Designing a minibinder against a Verrucomicrobiae phosphoesterase

The target is a phosphoesterase from Verrucomicrobiae, or possibly one domain of it.

Target sequence: MPRVGLISDTHGHLDPQVLGHFTGVDHIVHAGDIGWPGVLLELEALAPVTAVSGNTDVHPTWRETELVRLHDRVLLIHHIVEPHRLKPDLQRRILRDRPDVVVFGHTHATFCEVIDGVMYVNPGSAGRARFGQSRTIALLHWETGTTELDVEFIELGR

Starting binder sequence: REEAIVREDGEYVFIVLDGRDVRLTFFEAPDPDDESGAEFVRVLSFRATPAQRRFLRRMIRAARQ

A model of the two together, with the target as the first chain:
């Protein structure tokens, strides 16, 4: 059973709880606004990481969009996505690449909806708590050879 | 063997990649402008998959520029 860790908007801070929750995942996806690159290095020690640049990242190492195949699923990762009002360039990319899942961030709010056969997931913000805001990550899992995808949101506390 | 230091605002990671063997050593300095004051925080060691090696080599290359 494939299991993928979804995390976003760390802004330079990786809560130690994340390491426990992502133990045993096959892959980790970081949907942008990484901040300090050491966050990715800590995650890489657990599993291979695919990361994209967010609007606050200035490092040229990561692309704005990544496409990754994990088992029998294709994931597209892009930081700023409005699932009900896709920008034309992103809409063309999604129609061309036909991902099963689009993982995004930016809003710091969890999101999970299927729109036109594509699941859009925002794991929320995993960075430092501010003003009583919730902090979250997600686990994406499925059985190979099926069409169903399951997302579990995990609260990290305040 | 490949090595680099990734650094930002008083935080440092010393990356050592030797074949598939990886060592990541984390340091913090109380004064971000004075690396000589950096103190050990933790070390992570693991054996890299091919994908992890490619990721680490990208990080090393970026840190050297």
């Amino acid at each position: 059973m494939p299991r993928v860790g979804l995390i976003s908007d760390t802004h330079g801070h990786l809560d130690p709880q994340v390491l426990g929750h992502f133990t045993g995942v096959d892959h980790i996806v970081h949907a942008g606004d990484i901040g300090w690159p050491g966050v990715l290095l800590e995650l890489e020690a657990l599993a291979p990481v695919t990361a994209v640049s967010g609007n606050t990242d200035v490092h040229p190492t990561w692309r704005e969009t990544e496409l990754v195949r994990l088992h029998d699923r294709v994931l597209l990762i892009h930081h700023i996505v409005e699932p009900h009002r896709l920008k034309p360039d992103l809409q063309r990319r999604i129609l061309r690449d036909r991902p099963d899942v689009v993982v995004f961030g930016h809003t710091h709010a969890t999101f999970c909806e299927v729109i036109d056969g594509v699941m859009y997931v925002n794991p929320g913000s995993a960075g430092r708590a501010r003003f009583g805001q919730s902090r979250t990550i997600a686990l994406l899992h499925w059985e190979t050879g099926t069409t169903e995808l399951d997302v579990e949101f995990i609260e990290l506390g305040r | 063997r490949e090595e680099a230091i990734v650094r930002e605002d008083g935080e440092y990671v010393f990356i050592v990649l030797d074949g598939r063997d990886v060592r990541l050593t984390f340091f913090e300095a109380p004064d971000p402008d004075d690396e000589s004051g950096a103190e050990f925080v933790r070390v992570l060691s693991f054996r890299a998959t091919p994908a992890q090696r490619r990721f680490l080599r990208r990080m090393i290359r970026a840190a050297r520029q």

All structures and binding effects described here are predicted by computation, and none is measured.

The first design makes the changes E8L+F55H in the starting binder, which is the incumbent, or best design so far. E8, on the binder's first strand, rests against target W36, while F55, on its helix, lies against target L40, E44 and V49. The predicted hold on the target is far looser. No reliable bound structure emerges. Burying a polar histidine among leucine and valine may be costly, but either change could be responsible.

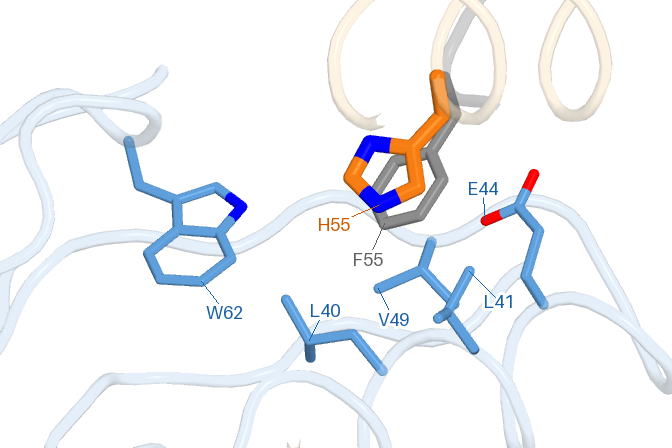
F55H is overlaid on the incumbent's pose near target L40, L41, E44, V49 and W62, with the old side chain gray, the new one orange and target residues blue. Here and below, any dashes link polar atoms that lie close in one sampled model; the text goes by what most predictions agree on, which may be fewer bonds.

The next design is E8D+R42E. Binder E8 touches target W36, and R42, on the fourth strand, forms a salt bridge with target E42. When the pair is introduced, predicted binding declines sharply. The model cannot place the binder with confidence. Reversing the charge at binder position 42 would set one glutamate against another, a plausible source of repulsion.

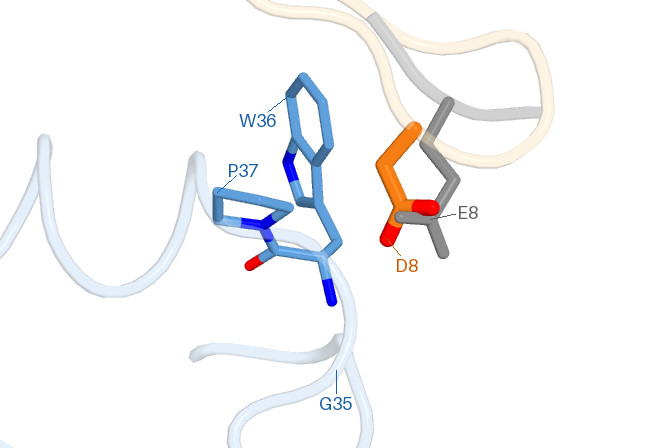
E8D is overlaid on the incumbent's pose beside target G35, W36 and P37.

E8D is then tested alone, shortening the side chain that meets target W36. By the calculation, it appears to compromise binding. D8 still touches W36, but binder A62 loses contact with target T61. Aspartate may hold its charge too close to the backbone to suit this site. The loss is smaller than with E8D+R42E, suggesting that the charge reversal adds its own penalty.

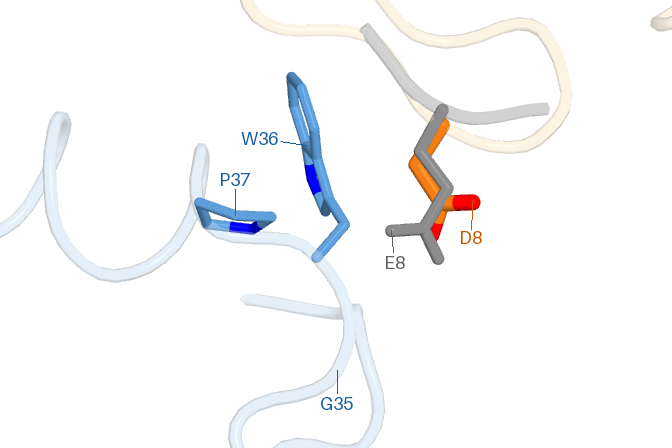
E8D is shown with target G35, W36 and P37.

E8M puts a long, nonpolar side chain in place of the same glutamate beside target W36. Following this change, the target is expected to be bound far worse than by the incumbent. The binding geometry becomes uncertain. Methionine often suits an aromatic neighbor, so the result hints that this position needs a polar tip as well as length.

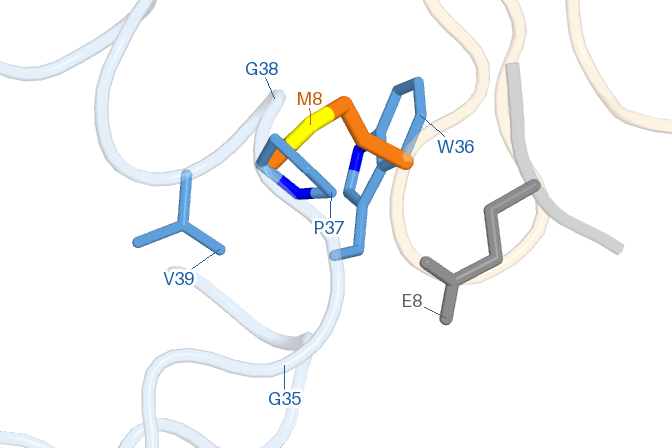
E8M is overlaid on the incumbent's pose near target G35, W36, P37, G38 and V39.

R42I replaces the binder arginine that pairs with target E42. Adding it should, by prediction, make binding much weaker. No dependable pose is found. Isoleucine favors strands but cannot form a salt bridge, which suggests that the positive charge matters.

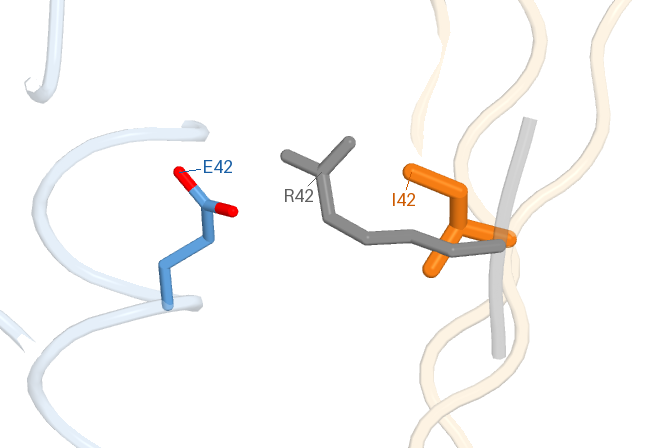
R42I is overlaid on the incumbent's pose opposite target E42.

In R7M+F55I, the binder's first strand loses an arginine that only grazes target W36, and its helix loses the ring lying against target L40, E44 and V49. The modelled pair seems to hurt binding badly. The complex is left without a trustworthy structure. Isoleucine may be a poor substitute for a broad, flat ring, although R7M could also contribute.

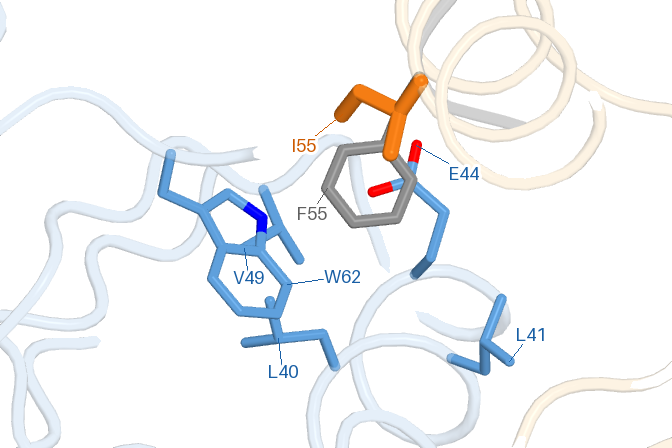
F55I is overlaid on the incumbent's pose among target L40, L41, E44, V49 and W62.

Q52Y+F55L alters neighboring turns of the binder's helix. Q52 hydrogen-bonds to the backbone of target E44 and rests on E44 and P48, while F55 covers the adjacent L40 and V49. The computed grip is far looser. Again the binder has no secure placement. Tyrosine probably cannot reproduce glutamine's hydrogen bond, and leucine fills less space than phenylalanine, but their effects cannot be separated.

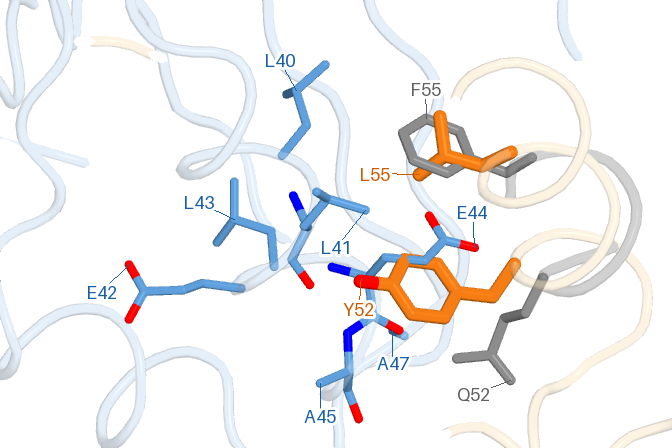
Q52Y+F55L is overlaid on the incumbent's pose near target L40, L41, E44, A45 and A47.

E11D+R47K keeps both charges. E11, on the binder's second strand, lies against target W36 and hydrogen-bonds to it, whereas R47, on the fourth, has no stable contact. With these changes, predicted binding declines. D11 touches W36 without the hydrogen bond, and K47 makes no lasting contact. Binder V6 gains target L41, while binder A62 leaves target T61. The shortened acid is the likelier cause, though it is not tested alone.

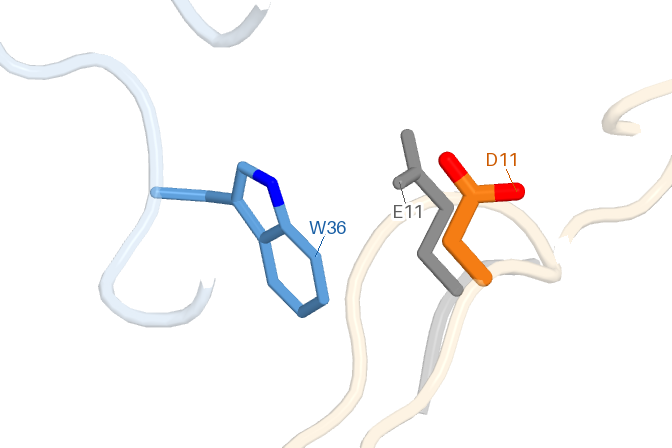
E11D is shown beside target W36.

A51M lengthens a residue on the binder's helix that only brushes target E44 and P48. In the model, it appears to boost binding. M51 settles against target H27 and P48. Binder F46 also gains contact with target E44, and binder R58 with target T61. The flexible methionine probably covers surface that alanine cannot reach. This design becomes the incumbent, and A51M is carried forward.

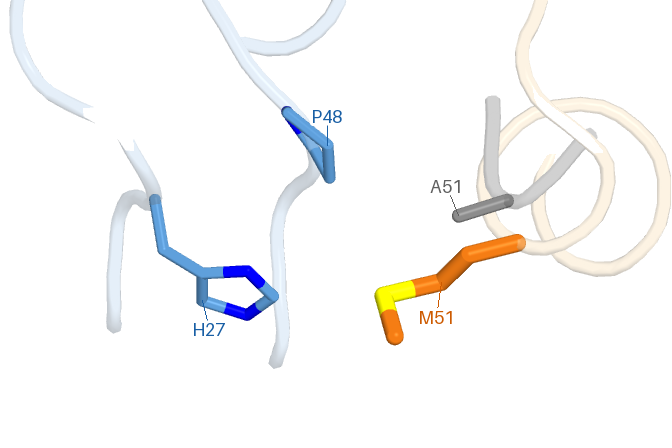
A51M is shown with target H27 and P48.

L44I changes a leucine on the binder's fourth strand that rests on target A45. The target is then predicted to be bound worse than by the incumbent. I44 hardly reaches A45, and binder F46 loses its contact with target E44. Isoleucine branches closer to the backbone than leucine, which probably puts its bulk in a less useful place.

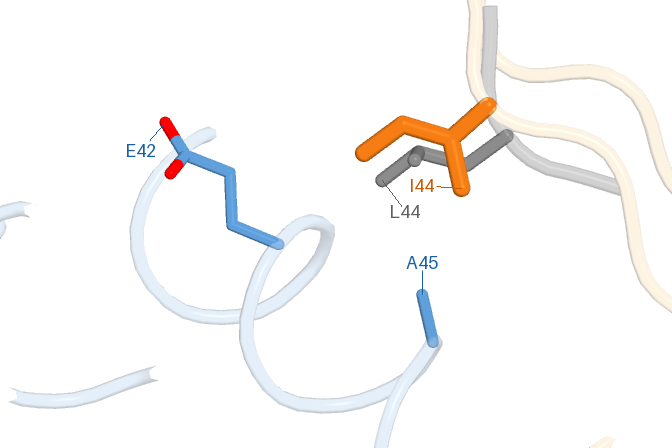
L44I is shown with target E42 and A45.

M59Y replaces a methionine on the binder's helix that nestles among target P37, L41 and W62. According to the prediction, adding it should make binding weaker. Y59 keeps P37 and L41, reaches target H59 and hydrogen-bonds to W62. These contacts do not explain the loss, though a rigid ring may fit less comfortably than a flexible chain.

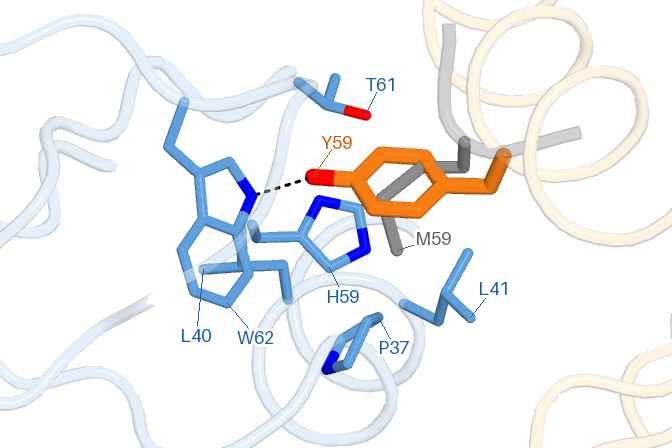
M59Y is shown among target P37, L40, L41, H59, T61 and W62.

V13I+F26N alters the binder's second and third strands, where V13 meets target W36 and L41 and F26 lies against target E42. The combination seems, in the calculation, to hurt binding severely. No convincing complex forms in the model. Crowding at position 13 and loss of the aromatic surface at 26 are both possible causes.

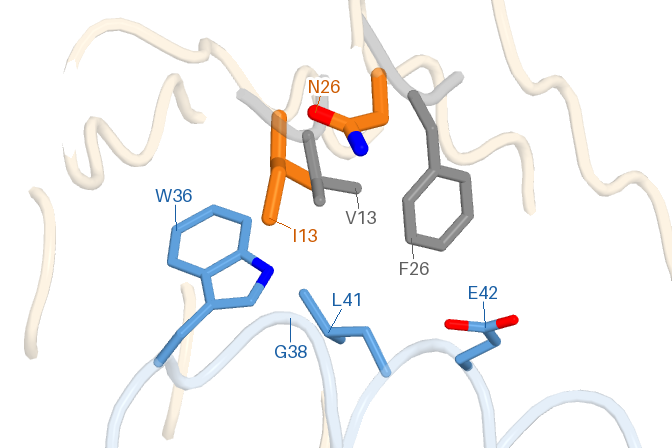
V13I+F26N is overlaid on the incumbent's pose near target W36, G38, L41 and E42.

E8Q+E11Q converts two binder acids to amides of similar size. Both glutamates lie against target W36, and E11 hydrogen-bonds to it. The predicted hold is tighter. Both glutamines still touch W36, and although the hydrogen bond from position 11 is gone, Q8 makes a new one to the backbone of target G35. An amide can donate a hydrogen bond where a carboxylate cannot, and shedding negative charge may also help. Neither change can be credited alone. Both join A51M in the new incumbent.

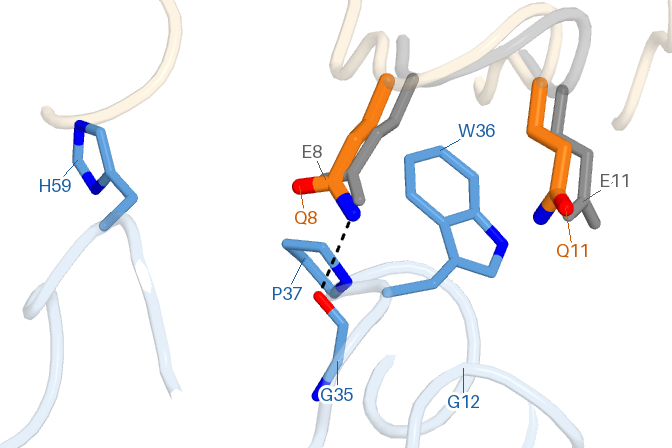
E8Q+E11Q is shown with target G12, G35, W36, P37 and H59.

R42K+R58F replaces two binder arginines: R42, paired with target E42, and R58, which lies along target T61 and W62 from the helix. When they are exchanged, predicted binding holds about steady. K42 preserves the salt bridge and rests against E42, and F58 covers T61 and W62, though binder A62 loses T61. Each substitute seems able to do its predecessor's job. The incumbent is retained.

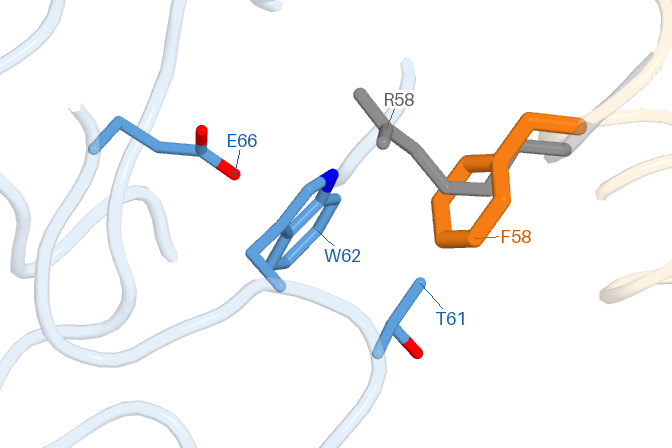
R58F is shown with target T61, W62 and E66.

V13A+I15M reshapes the binder's second strand, where both residues touch target L41 and V13 also meets W36. The computation suggests that this compromises binding. A13 keeps W36 but loses L41, M15 stays on L41, and binder F26 gains target G38 and L41. Alanine may leave a gap that these neighbors cannot fully repair, although I15M may share the blame.

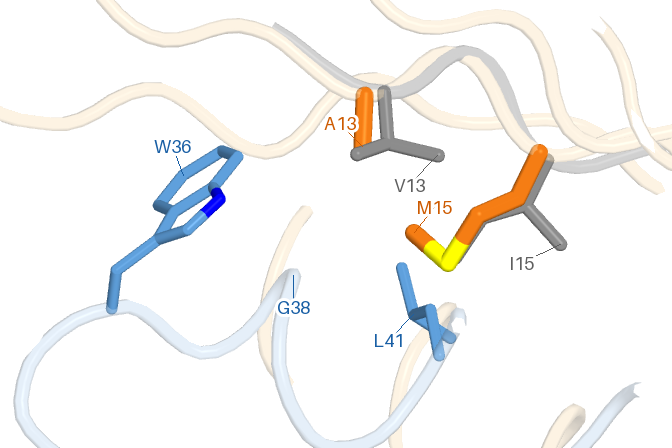
V13A+I15M is shown with target W36, G38 and L41.

Q11F+L24V enlarges a binder residue beside target W36 and shrinks one, on the third strand, that touches target L41. Following these changes, the target is expected to be bound far less well than by the incumbent. The binder's position is unresolved. Phenylalanine may crowd W36, or valine may fall short of L41.

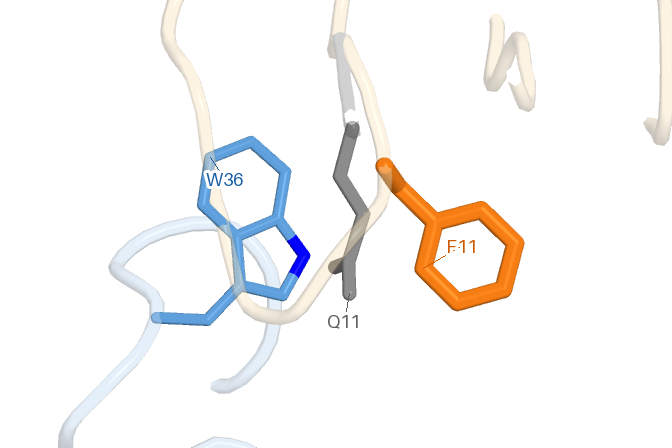
Q11F is overlaid on the incumbent's pose beside target W36.

V13I, on its own, adds a single carbon to the binder residue between target W36 and L41. The prediction is that this should make binding much weaker. I13 keeps both neighbors and also touches target G38, but binder Q8 loses its hydrogen bond to target G35, and binder L44 loses contact with target E42. The extra bulk probably wedges the surfaces apart, which could also account for the earlier V13I+F26N result.

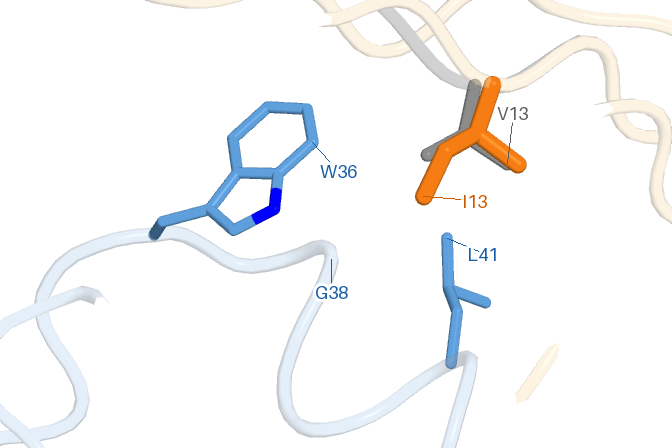
V13I is shown with target W36, G38 and L41.

Y12W enlarges an aromatic residue on the binder's second strand that scarcely meets target W36. As modelled, it seems to hurt binding greatly. No credible pose remains. So marginal a contact does not explain the result, and the larger ring may instead disturb the binder's own fold.

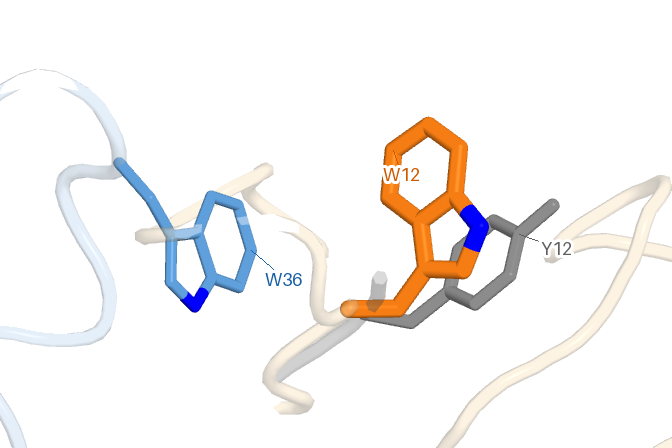
Y12W is overlaid on the incumbent's pose near target W36.

Q52E+L56R places two charges on the binder's helix. Q52 now hydrogen-bonds to both the backbone and side chain of target E44 and rests on P48, while L56 just skims target L41. The computed hold is far looser. The model offers no reliable arrangement. E52 would lose the amide's donor group and face another acid, and R56 would bring charge near a hydrophobic patch, so either could be at fault.

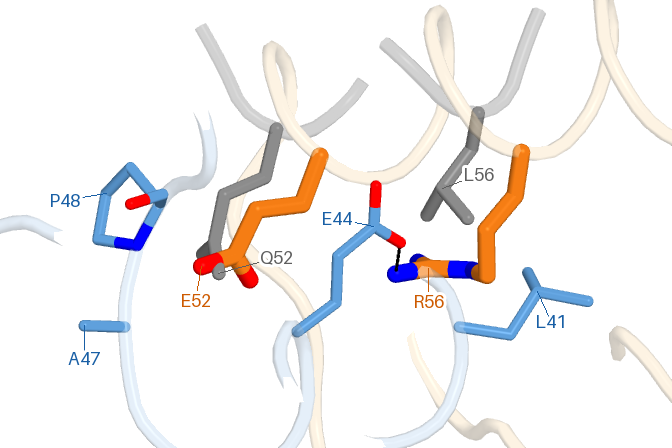
Q52E+L56R is overlaid on the incumbent's pose near target L41, E44, A47 and P48.

The best design overall is E8Q+E11Q+A51M. It is predicted to bind far better than the starting binder, and its interface is modelled with confidence.

Its sequence is: REEAIVRQDGQYVFIVLDGRDVRLTFFEAPDPDDESGAEFVRVLSFRATPMQRRFLRRMIRAARQ

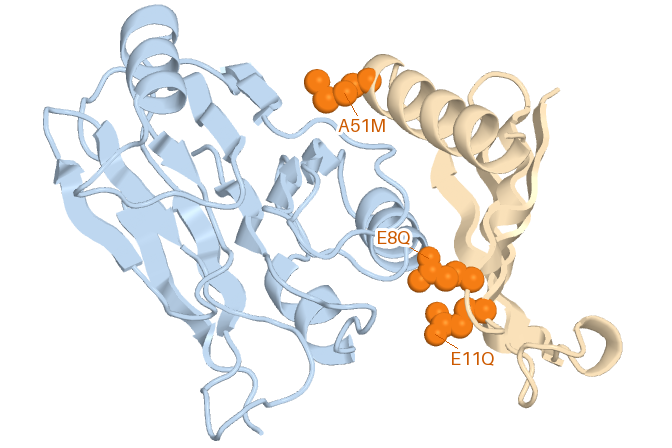
The whole final complex is shown with the target pale blue, the binder pale orange and the side chains that differ from the start as orange spheres.

Against this target, the predictions favor a closely fitted hydrophobic center. Binder V6, V13, I15, L24 and M59 together cover target W36, P37 and L41, while F55 lies against target L40, E44, V49 and W62. Binder F26, L44 and F46 continue the interface over target E42, E44 and A45. Small differences in shape count: valine is preferred to isoleucine at 13, leucine to isoleucine at 44, and methionine to tyrosine at 59. Every design replacing F55 fares much worse, though always with a second change present.

Around that center, the predictions favor glutamines at binder positions 8 and 11 beside target G35 and W36, a positive charge at 42 opposite target E42, and a hydrogen-bonding glutamine at 52 facing target E44. Methionine at 51 extends the interface to target H27 and P48, and position 58 appears to accept arginine or phenylalanine against target T61 and W62. The predictions argue against short acids beside W36, a nonpolar residue at 8, tryptophan at 12, acids facing the target's glutamates, and added bulk where the fit is already snug.